Tuning a nanobody against an Arm DNA-binding domain

The target is an Arm DNA-binding domain-containing protein from Mucilaginibacter, possibly just one domain of it. All structures and outcomes here are computed, not measured.

Target: MIEKSFGYFFFLKQTKNKCDDVRFIYLKITVNGKSNEISTKRKCEPSKWDARSGRVNGSNVATKELNRFLNVFAMQVYQAKRWLMENKKEVSAQALKEVMTGNYGKPRIIS

Starting nanobody: QVQLQESGGGLVQAGGSLRLSCAASERILRNFNVGWFRQGPGKEREFAAAISAVDGSTYYADSVKGRFTISRDNDKNTVYLQMNSLKPDDTAVYYCAALFLLNDDKIREESNYHYWGQGTQVTVSS

Predicted structure:
């Protein structure tokens, strides 16, 4: 097995810009040129989002908690990759998403 | 190489208390949701309690709410389950498990957990 490329970043998902003027934060994972997206199910006002760092600007309690959540979420990508490698499974963006969301190996995989 | 280990089980009289511990071989528990599940004699394994990795929110099955308290000790990389007012129906093998960080709605569902301990027996005598 040869791993060619692996990357991820957080971004604000484009929405219809409804009355709340907030967007959901997503993680994009790319493995060997193929991508998948995972919703963090957290929102951020675009004016507070730092796209370069993939984090929220500010120092209030809510902002610190959101950025801590994003840090943990990012670490979970590496832990999911490790889990797949330890179980001798192929690492793909889809497999990483399935591990992180608790859906890996369900009904289709013969144990 | 991550391994979870429960401890603190044993025999206790009804109305008594026990504290279970769940420790990990690596410092992973602060990054995972941690749940306690139990399997009584002849029963399916069921959710008992969980603690979120993000904000520390706690979740309990209705059958244990008010009697069990889950907590985390950051310095020891350990999660505890304090069990008070124990009843014979609480007799079970108790398992701790770690859930990858995502939807809180899945914290109660055992099929989503990726790391499991071997379990510790709790027996509550009448």

Numbering is sequential along each chain, not by an antibody scheme. Residues belong to the binder unless marked as the target's.

The starting design sits against a mostly helical surface. In CDR3, F100, L101 and L102 cover a largely hydrophobic patch that includes target F69, F73 and V99, while H114 and Y115 meet target W83. CDR2 adds V54 against target F69, and in CDR1, E26 forms a salt bridge with target R82. Each trial mutates the reference, the best design so far.

Problem 1. F32D replaces a CDR1 ring resting on target Q79. Is the variant predicted to bind better or worse than the reference?

Solution. Far worse, with no reliable placement on the target. The likely cause is a charge in a partly covered spot, where it loses water without gaining an oppositely charged partner.

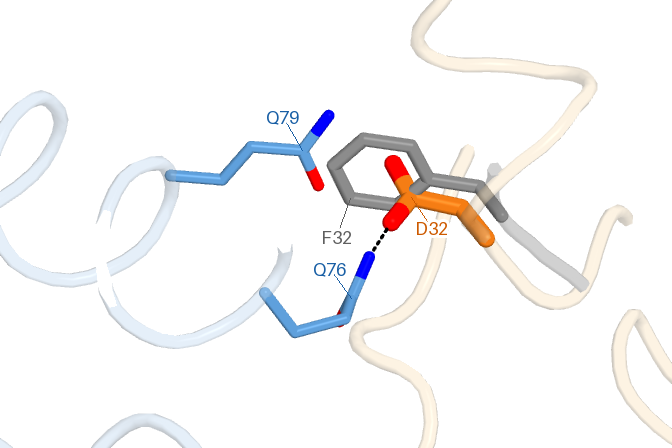
F32D near target Q76 and Q79, with the old side chain gray, the new one orange and the target's residues blue. Only one of the repeated predictions is pictured each time, with dashes for its possible hydrogen bonds; the discussion ignores those that don't recur across predictions.

Problem 2. F100V, L101T and H114I alter CDR3. F100 touches target Q76, Q79, A80, V99 and M100; L101 touches target F69, V72, F73 and Q76; H114 touches target W83 and V99. If built, would this variant be expected to beat the reference?

Solution. Probably not; it falls far short and has no dependable pose. Shrinking central side chains may leave the patch underfilled, though no mutation can be blamed individually.

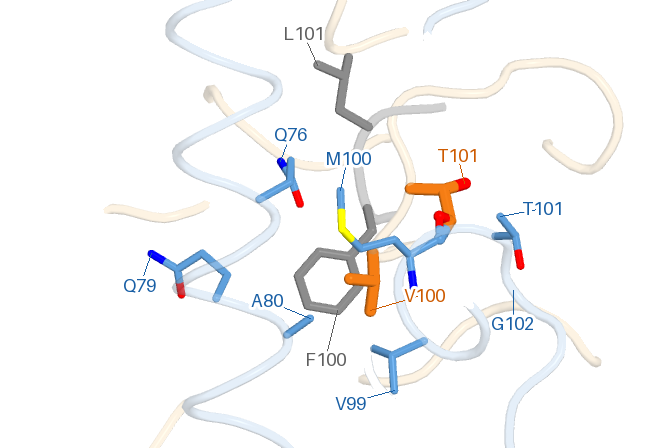
F100V and L101T with target Q76, Q79, A80, V99 and M100.

Problem 3. V54L, F100P, L102V and K106L come together. V54 meets target F69, F100 spans target Q76 to M100, L102 meets target F73 and T101, and K106 grazes target T101 and N103. Does predicted binding weaken or strengthen?

Solution. It weakens greatly, and the complex becomes uncertain. F100P is the main suspect, since proline removes the broad ring and constrains the loop's backbone.

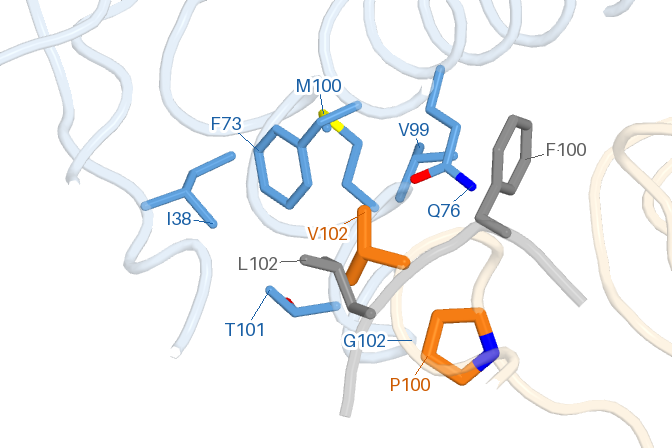
F100P and L102V with target F73, Q76, V99 and M100.

Problem 4. Consider N31G, L99N, L101G and E110A. N31 and L101 both touch target V72 and hydrogen-bond through their backbones to target Q76, and L101 also covers target F69 and F73. L99 and E110 have no lasting contact. Is modelled binding weaker or stronger?

Solution. Neither, so the reference stays. G31 keeps its backbone bond, G101 only brushes target Q76, and N99 and A110 remain out of contact. The leucine at 101 may contribute less than its contacts suggest, unless the other mutations compensate.

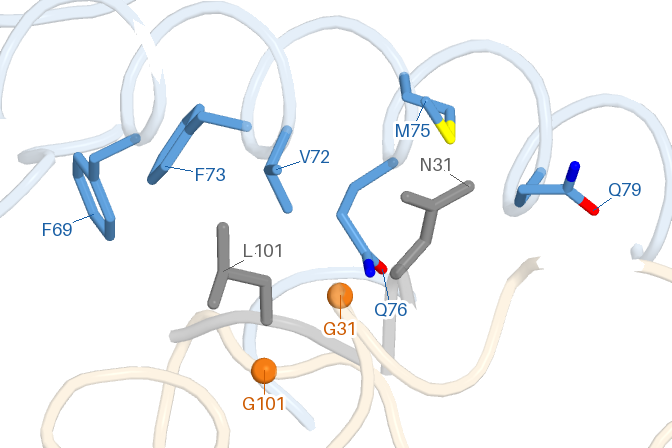
L101G and N31G with target F69, V72, F73 and Q76.

Problem 5. F32T removes the ring on target Q79, and S111A removes a hydroxyl bonded to target K106. Would these make predicted binding worse or better?

Solution. Neither, and they are not kept. T32 skims target Q76, A111 makes no lasting contact, and F100 leaves target M100. A small neutral residue seems tolerable at 32, suggesting that aspartate's problem is its charge.

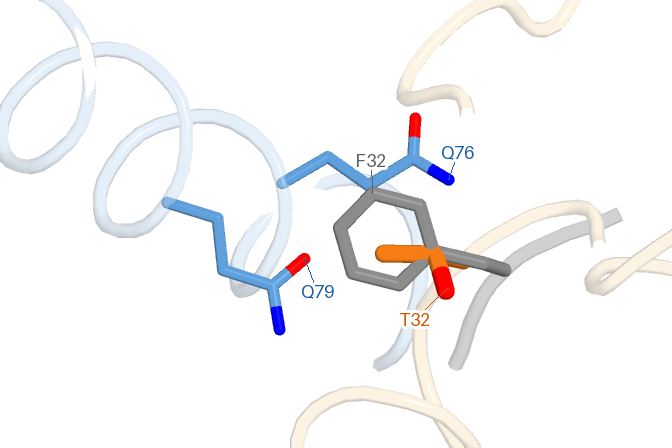
F32T with target Q76 and Q79.

Problem 6. I28T changes a residue grazing target Q79, V54L enlarges one on target F69, and L101I reshapes one on target F69, V72, F73 and Q76. What do they do to computed binding?

Solution. They strengthen it, and all enter the reference. T28 and L54 keep the same partners, while I101 loses target F73. Elsewhere, Q1 reaches target E86 and L102 gains a backbone hydrogen bond to target K41. A subtly better fit is plausible, but the credit cannot be divided.

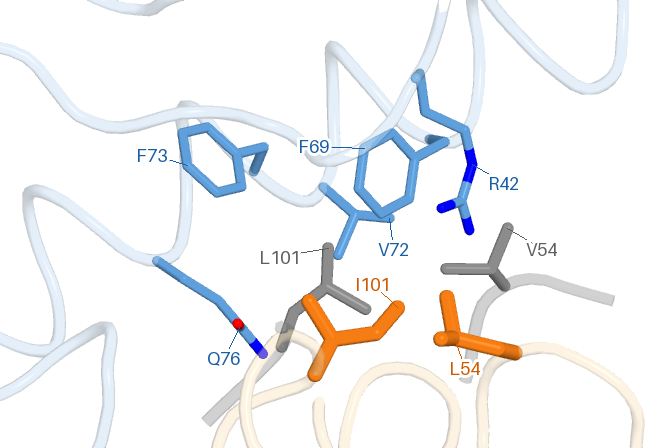
L101I and V54L with target F69, V72, F73 and Q76.

Problem 7. D104F replaces a CDR3 aspartate with no lasting target contact. Is binding predicted to be better or worse?

Solution. Worse. F104 finds no partner, and L102 loses its bond to target K41. The bulky ring may disturb the loop while burying nothing against the target.

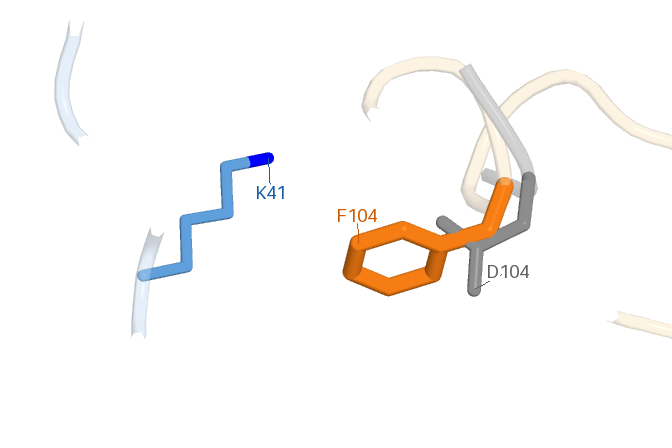
D104F with target K41.

Problem 8. N31V replaces an asparagine that touches target V72 and bonds through its backbone to target Q76. Would this variant be expected to beat the reference?

Solution. Most likely, yes, and it becomes the reference. V31 keeps the backbone bond and lies against target M75 and Q79, where a nonpolar side chain plausibly suits the methionine. The pose shifts: L54 gains target V72 and F73, and D55 forms a salt bridge with target R42. I101 gives up target F69, V72 and its bond to target Q76, and now sits by target M100, T101 and G102.

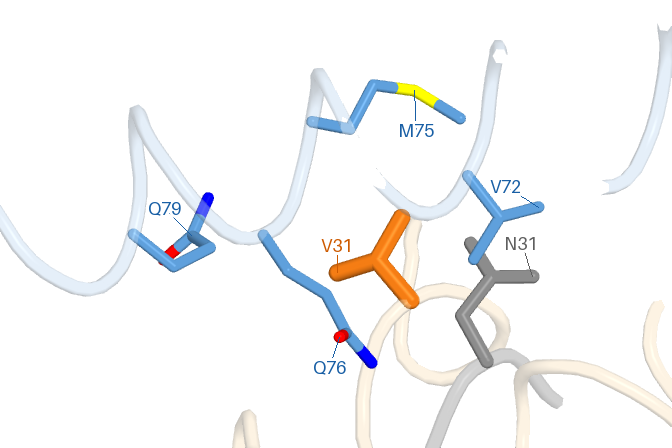
N31V with target V72, M75, Q76 and Q79.

Problem 9. Take F32Y, F100R, I101F and K106N. F32 meets target Q79; F100, target Q76, Q79, A80, W83 and V99; and I101, target M100 to G102. K106 touches target G102, bonds to target N103 and lies near the like-charged target K106. Does predicted binding weaken or strengthen?

Solution. It weakens sharply, leaving no trustworthy pose. Arginine at 100 would put a charge in a largely nonpolar site, although the new rings could also cause crowding.

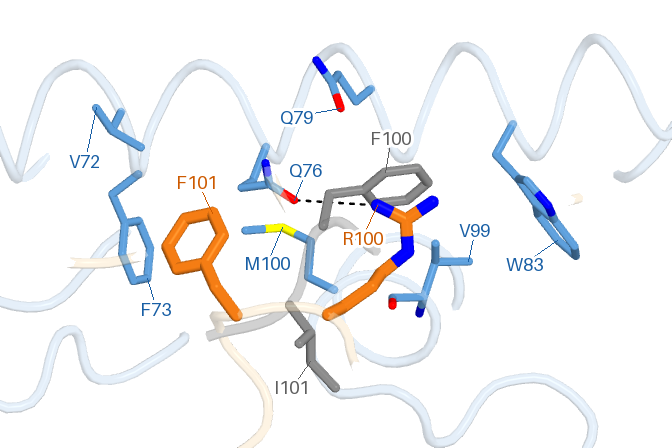
F100R and I101F with target Q76, Q79, W83, V99 and M100.

Problem 10. F32L, I101L and K106S change the residues on target Q79, on target M100 to G102, and on target G102 and N103, respectively. Is modelled binding weaker or stronger?

Solution. Weaker. Both leucines keep their predecessors' partners, but S106 loses contact and N112 loses its hydrogen bond to target K106. The loop may be less well held along this edge.

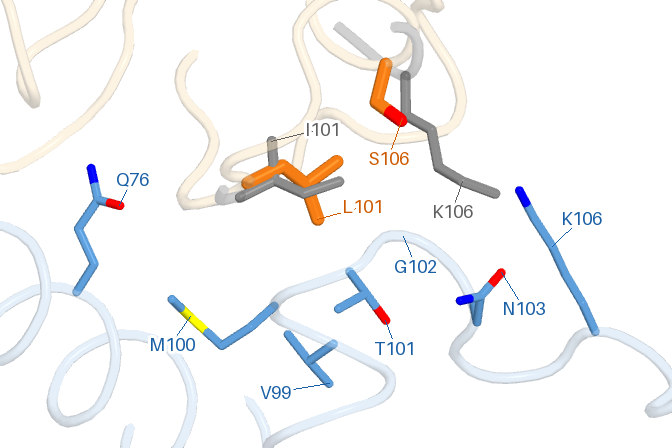
I101L and K106S with target M100, T101, G102, N103 and K106.

Problem 11. L54I swaps in an isomer of the leucine covering target F69, V72, F73 and Q76. Would predicted binding be worse or better?

Solution. Worse. I54 retains only target F69, and D55 loses its salt bridge to target R42, though Q1 gains a backbone bond to target E86. Isoleucine branches next to the backbone and probably cannot spread across the helix as leucine does.

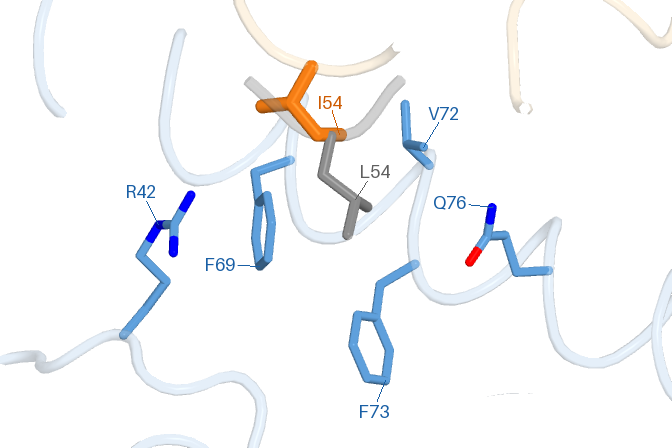
L54I with target R42, F69, V72, F73 and Q76.

Problem 12. Consider R30S, V31P, E109I and N112K. R30 touches target M75; V31 touches target M75 and Q79 and bonds to target Q76; E109 grazes target K106, to which N112 is hydrogen-bonded. What happens to computed binding?

Solution. It weakens. P31 keeps target M75 and the backbone bond but loses target Q79, S30 and K112 make only glancing contacts, and I109 makes none. E26 loses its salt bridge to target R82, which now has the like-charged R27 beside it, and L54 leaves target V72 and F73. Proline may be reshaping CDR1.

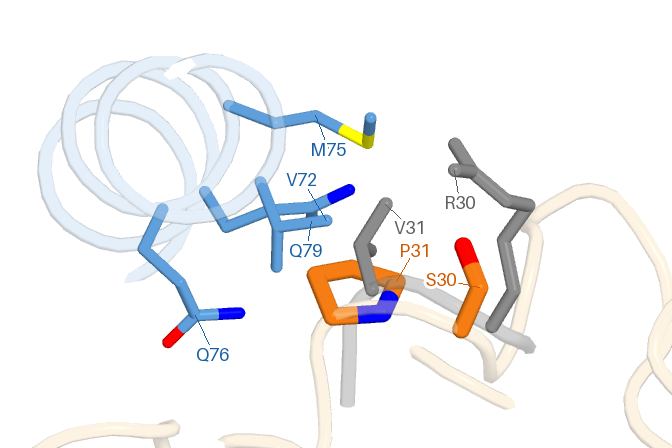
V31P and R30S with target V72, M75, Q76 and Q79.

Problem 13. L102V, D104S, K106L and N112K alter CDR3. L102 touches target F73 and pairs backbones with target M100, and D104 has no lasting contact. K106 meets target G102 and N103 near target K106, which bonds to N112. Is binding predicted to be better or worse?

Solution. Better, and all are carried forward. V102 keeps the leucine's interactions and also nestles against target M100, while K112 bonds to the backbone of target G102. S104 stays free and L106 skims target T101 and G102. Closer packing and relief of lysine repulsion may both help, but neither is isolated.

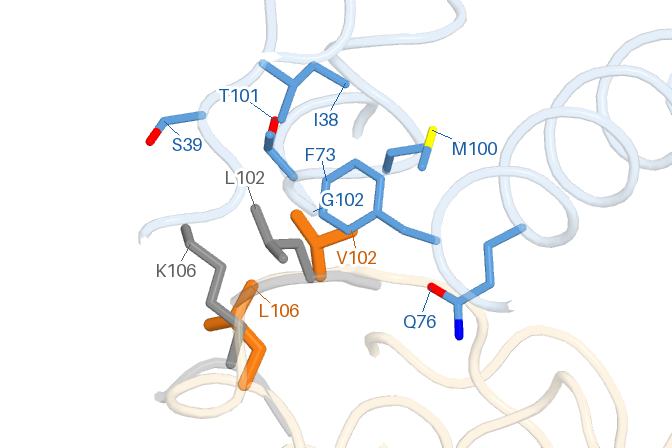
L102V and K106L with target F73, M100, T101 and G102.

Problem 14. R30S and L99N change residues that have no lasting target contact in this reference. Would the variant be expected to beat it?

Solution. Most likely, yes, and both are kept. Neither new residue engages the target, but Q1 gains a backbone bond to target E86 and L54 gains contact with target Q76. The effect is presumably indirect, perhaps through loop shape.

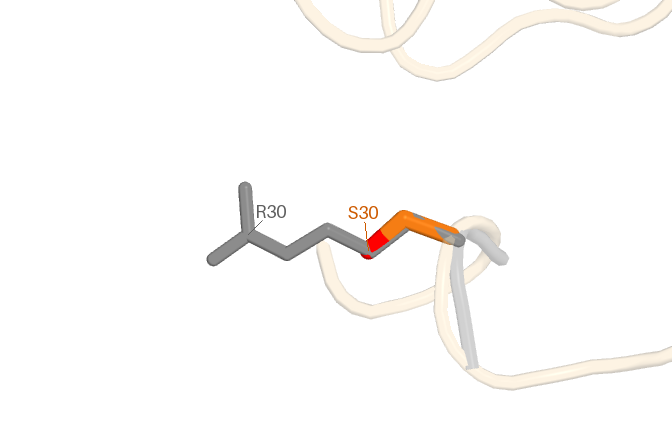
R30S, with no target residue close enough to draw.

Problem 15. E109I and E110P replace CDR3 glutamates with no lasting target contact. Does predicted binding weaken or strengthen?

Solution. Neither; it holds steady, and the reference stands. The new residues also stay clear of the target, which probably explains the tolerance.

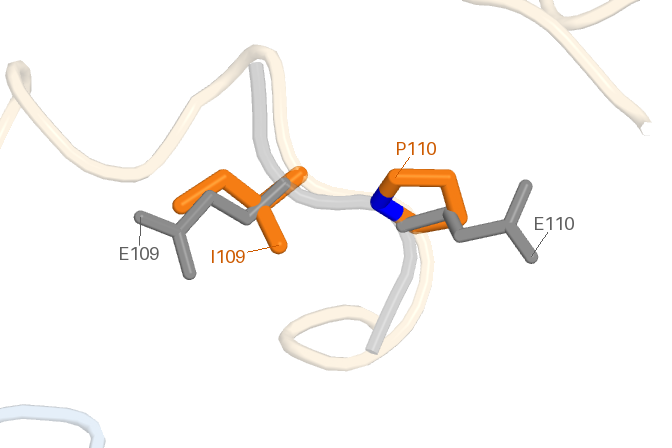
E109I and E110P, with no target residue close enough to draw.

Problem 16. Take F32H, A53F, H114P and Y115N. F32 meets target Q79, and A53 grazes target R68, V72 and Q76. H114 and Y115 rest on target W83, with Y115 also bonded to target E86. Is modelled binding weaker or stronger?

Solution. Much weaker, with no reliable pose. Losing the aromatic cover over the tryptophan and forcing a ring into alanine's space are both plausible causes.

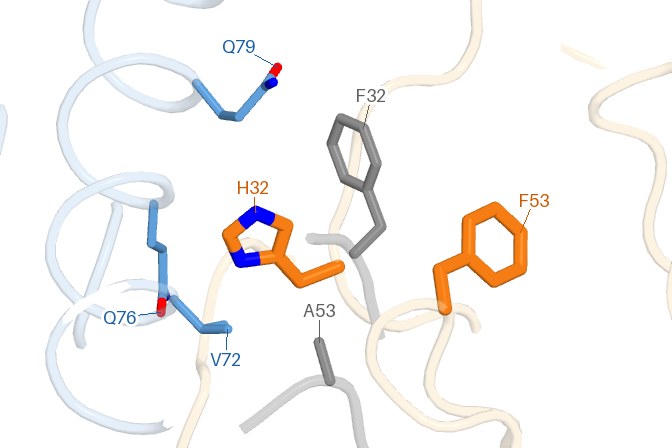
F32H and A53F with target V72, Q76 and Q79.

Problem 17. D55G removes the partner of target R42, I101V shortens the residue on target M100 to G102, and L106F enlarges one skimming target T101 and G102. Would predicted binding be worse or better?

Solution. Worse. The salt bridge goes and V101 no longer reaches target M100. F106 settles against target G102, apparently too little to compensate.

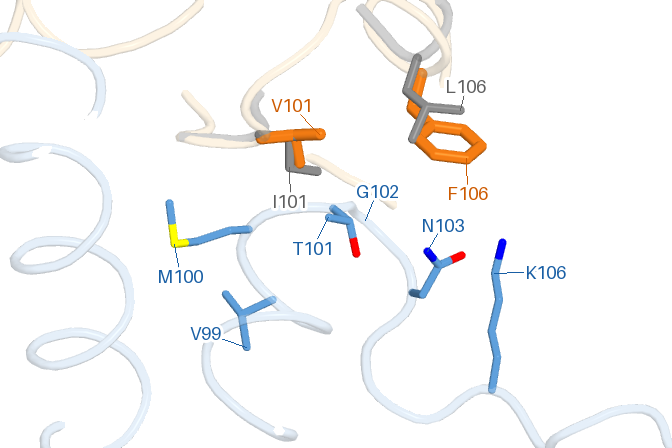
I101V and L106F with target M100, T101 and G102.

Problem 18. F100K replaces the ring among target Q76, Q79, A80, W83 and V99, and I101F enlarges its neighbor on target M100 to G102. What do they do to computed binding?

Solution. They weaken it severely, and the placement becomes uncertain. A buried charge at 100 is again a likely cause, but I101F accompanies both the lysine and the arginine and may share the blame.

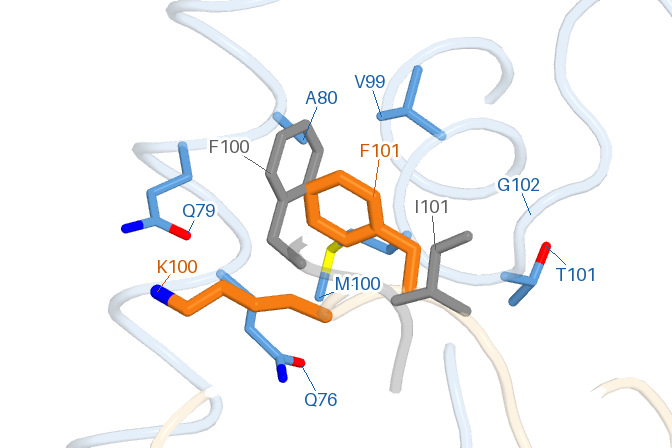
F100K and I101F with target Q76, Q79, A80, V99 and M100.

Problem 19. V102K replaces the valine that touches target F73 and M100 and pairs with the latter's backbone. L106M replaces a leucine skimming target T101 and G102. Is binding predicted to be better or worse?

Solution. Far worse. K102 keeps the valine's interactions and adds a hydrogen bond to target Q76, and M106 meets target G102, but D55 loses its salt bridge to target R42. Placing a charge among nonpolar residues probably costs more than the added contacts repay.

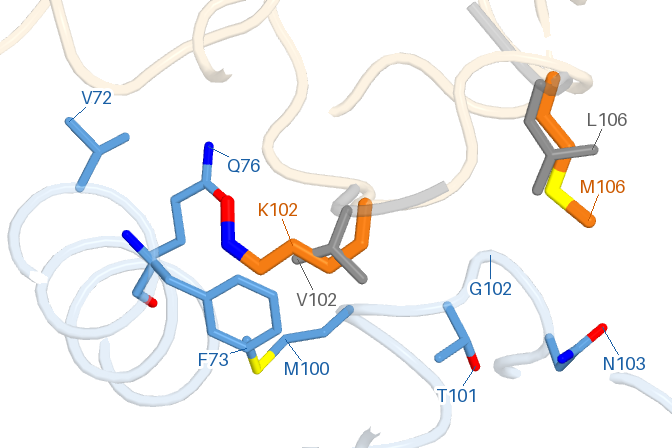
V102K and L106M with target F73, Q76, M100 and G102.

The best design comes from trial 14 and carries I28T, R30S, N31V, V54L, L99N, L101I, L102V, D104S, K106L and N112K. It has a confidently modelled interface and is predicted to bind far better than the start.

Final nanobody: QVQLQESGGGLVQAGGSLRLSCAASERTLSVFNVGWFRQGPGKEREFAAAISALDGSTYYADSVKGRFTISRDNDKNTVYLQMNSLKPDDTAVYYCAANFIVNSDLIREESKYHYWGQGTQVTVSS

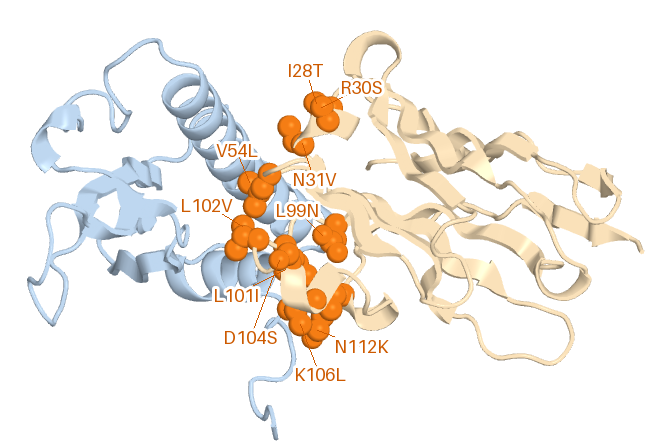
The final complex, with the target pale blue, the binder pale orange and side chains that differ from the start as orange spheres.

The predictions favor a nonpolar core fitted closely to the target's helices. F100 fills the site by target A80, W83 and V99; every variant replacing it fares far worse, though it is never mutated alone. Single mutations support valine over asparagine at 31, beside target M75, and leucine over isoleucine at 54, across target F69, V72 and F73. Evidence from combined mutations favors mid-sized aliphatic residues at 101 and 102, around target M100, and aromatic residues at 114 and 115, over target W83.

Around that core, the favored design pairs acidic E26 and D55 with target R82 and R42. It also hydrogen-bonds V31 to target Q76, V102 to target M100, K112 to target G102 and Y115 to target E86. The predictions argue against aspartate at 32, positive charge at 100 or 102, a bulky ring at 104, and changes that pull D55 away from target R42.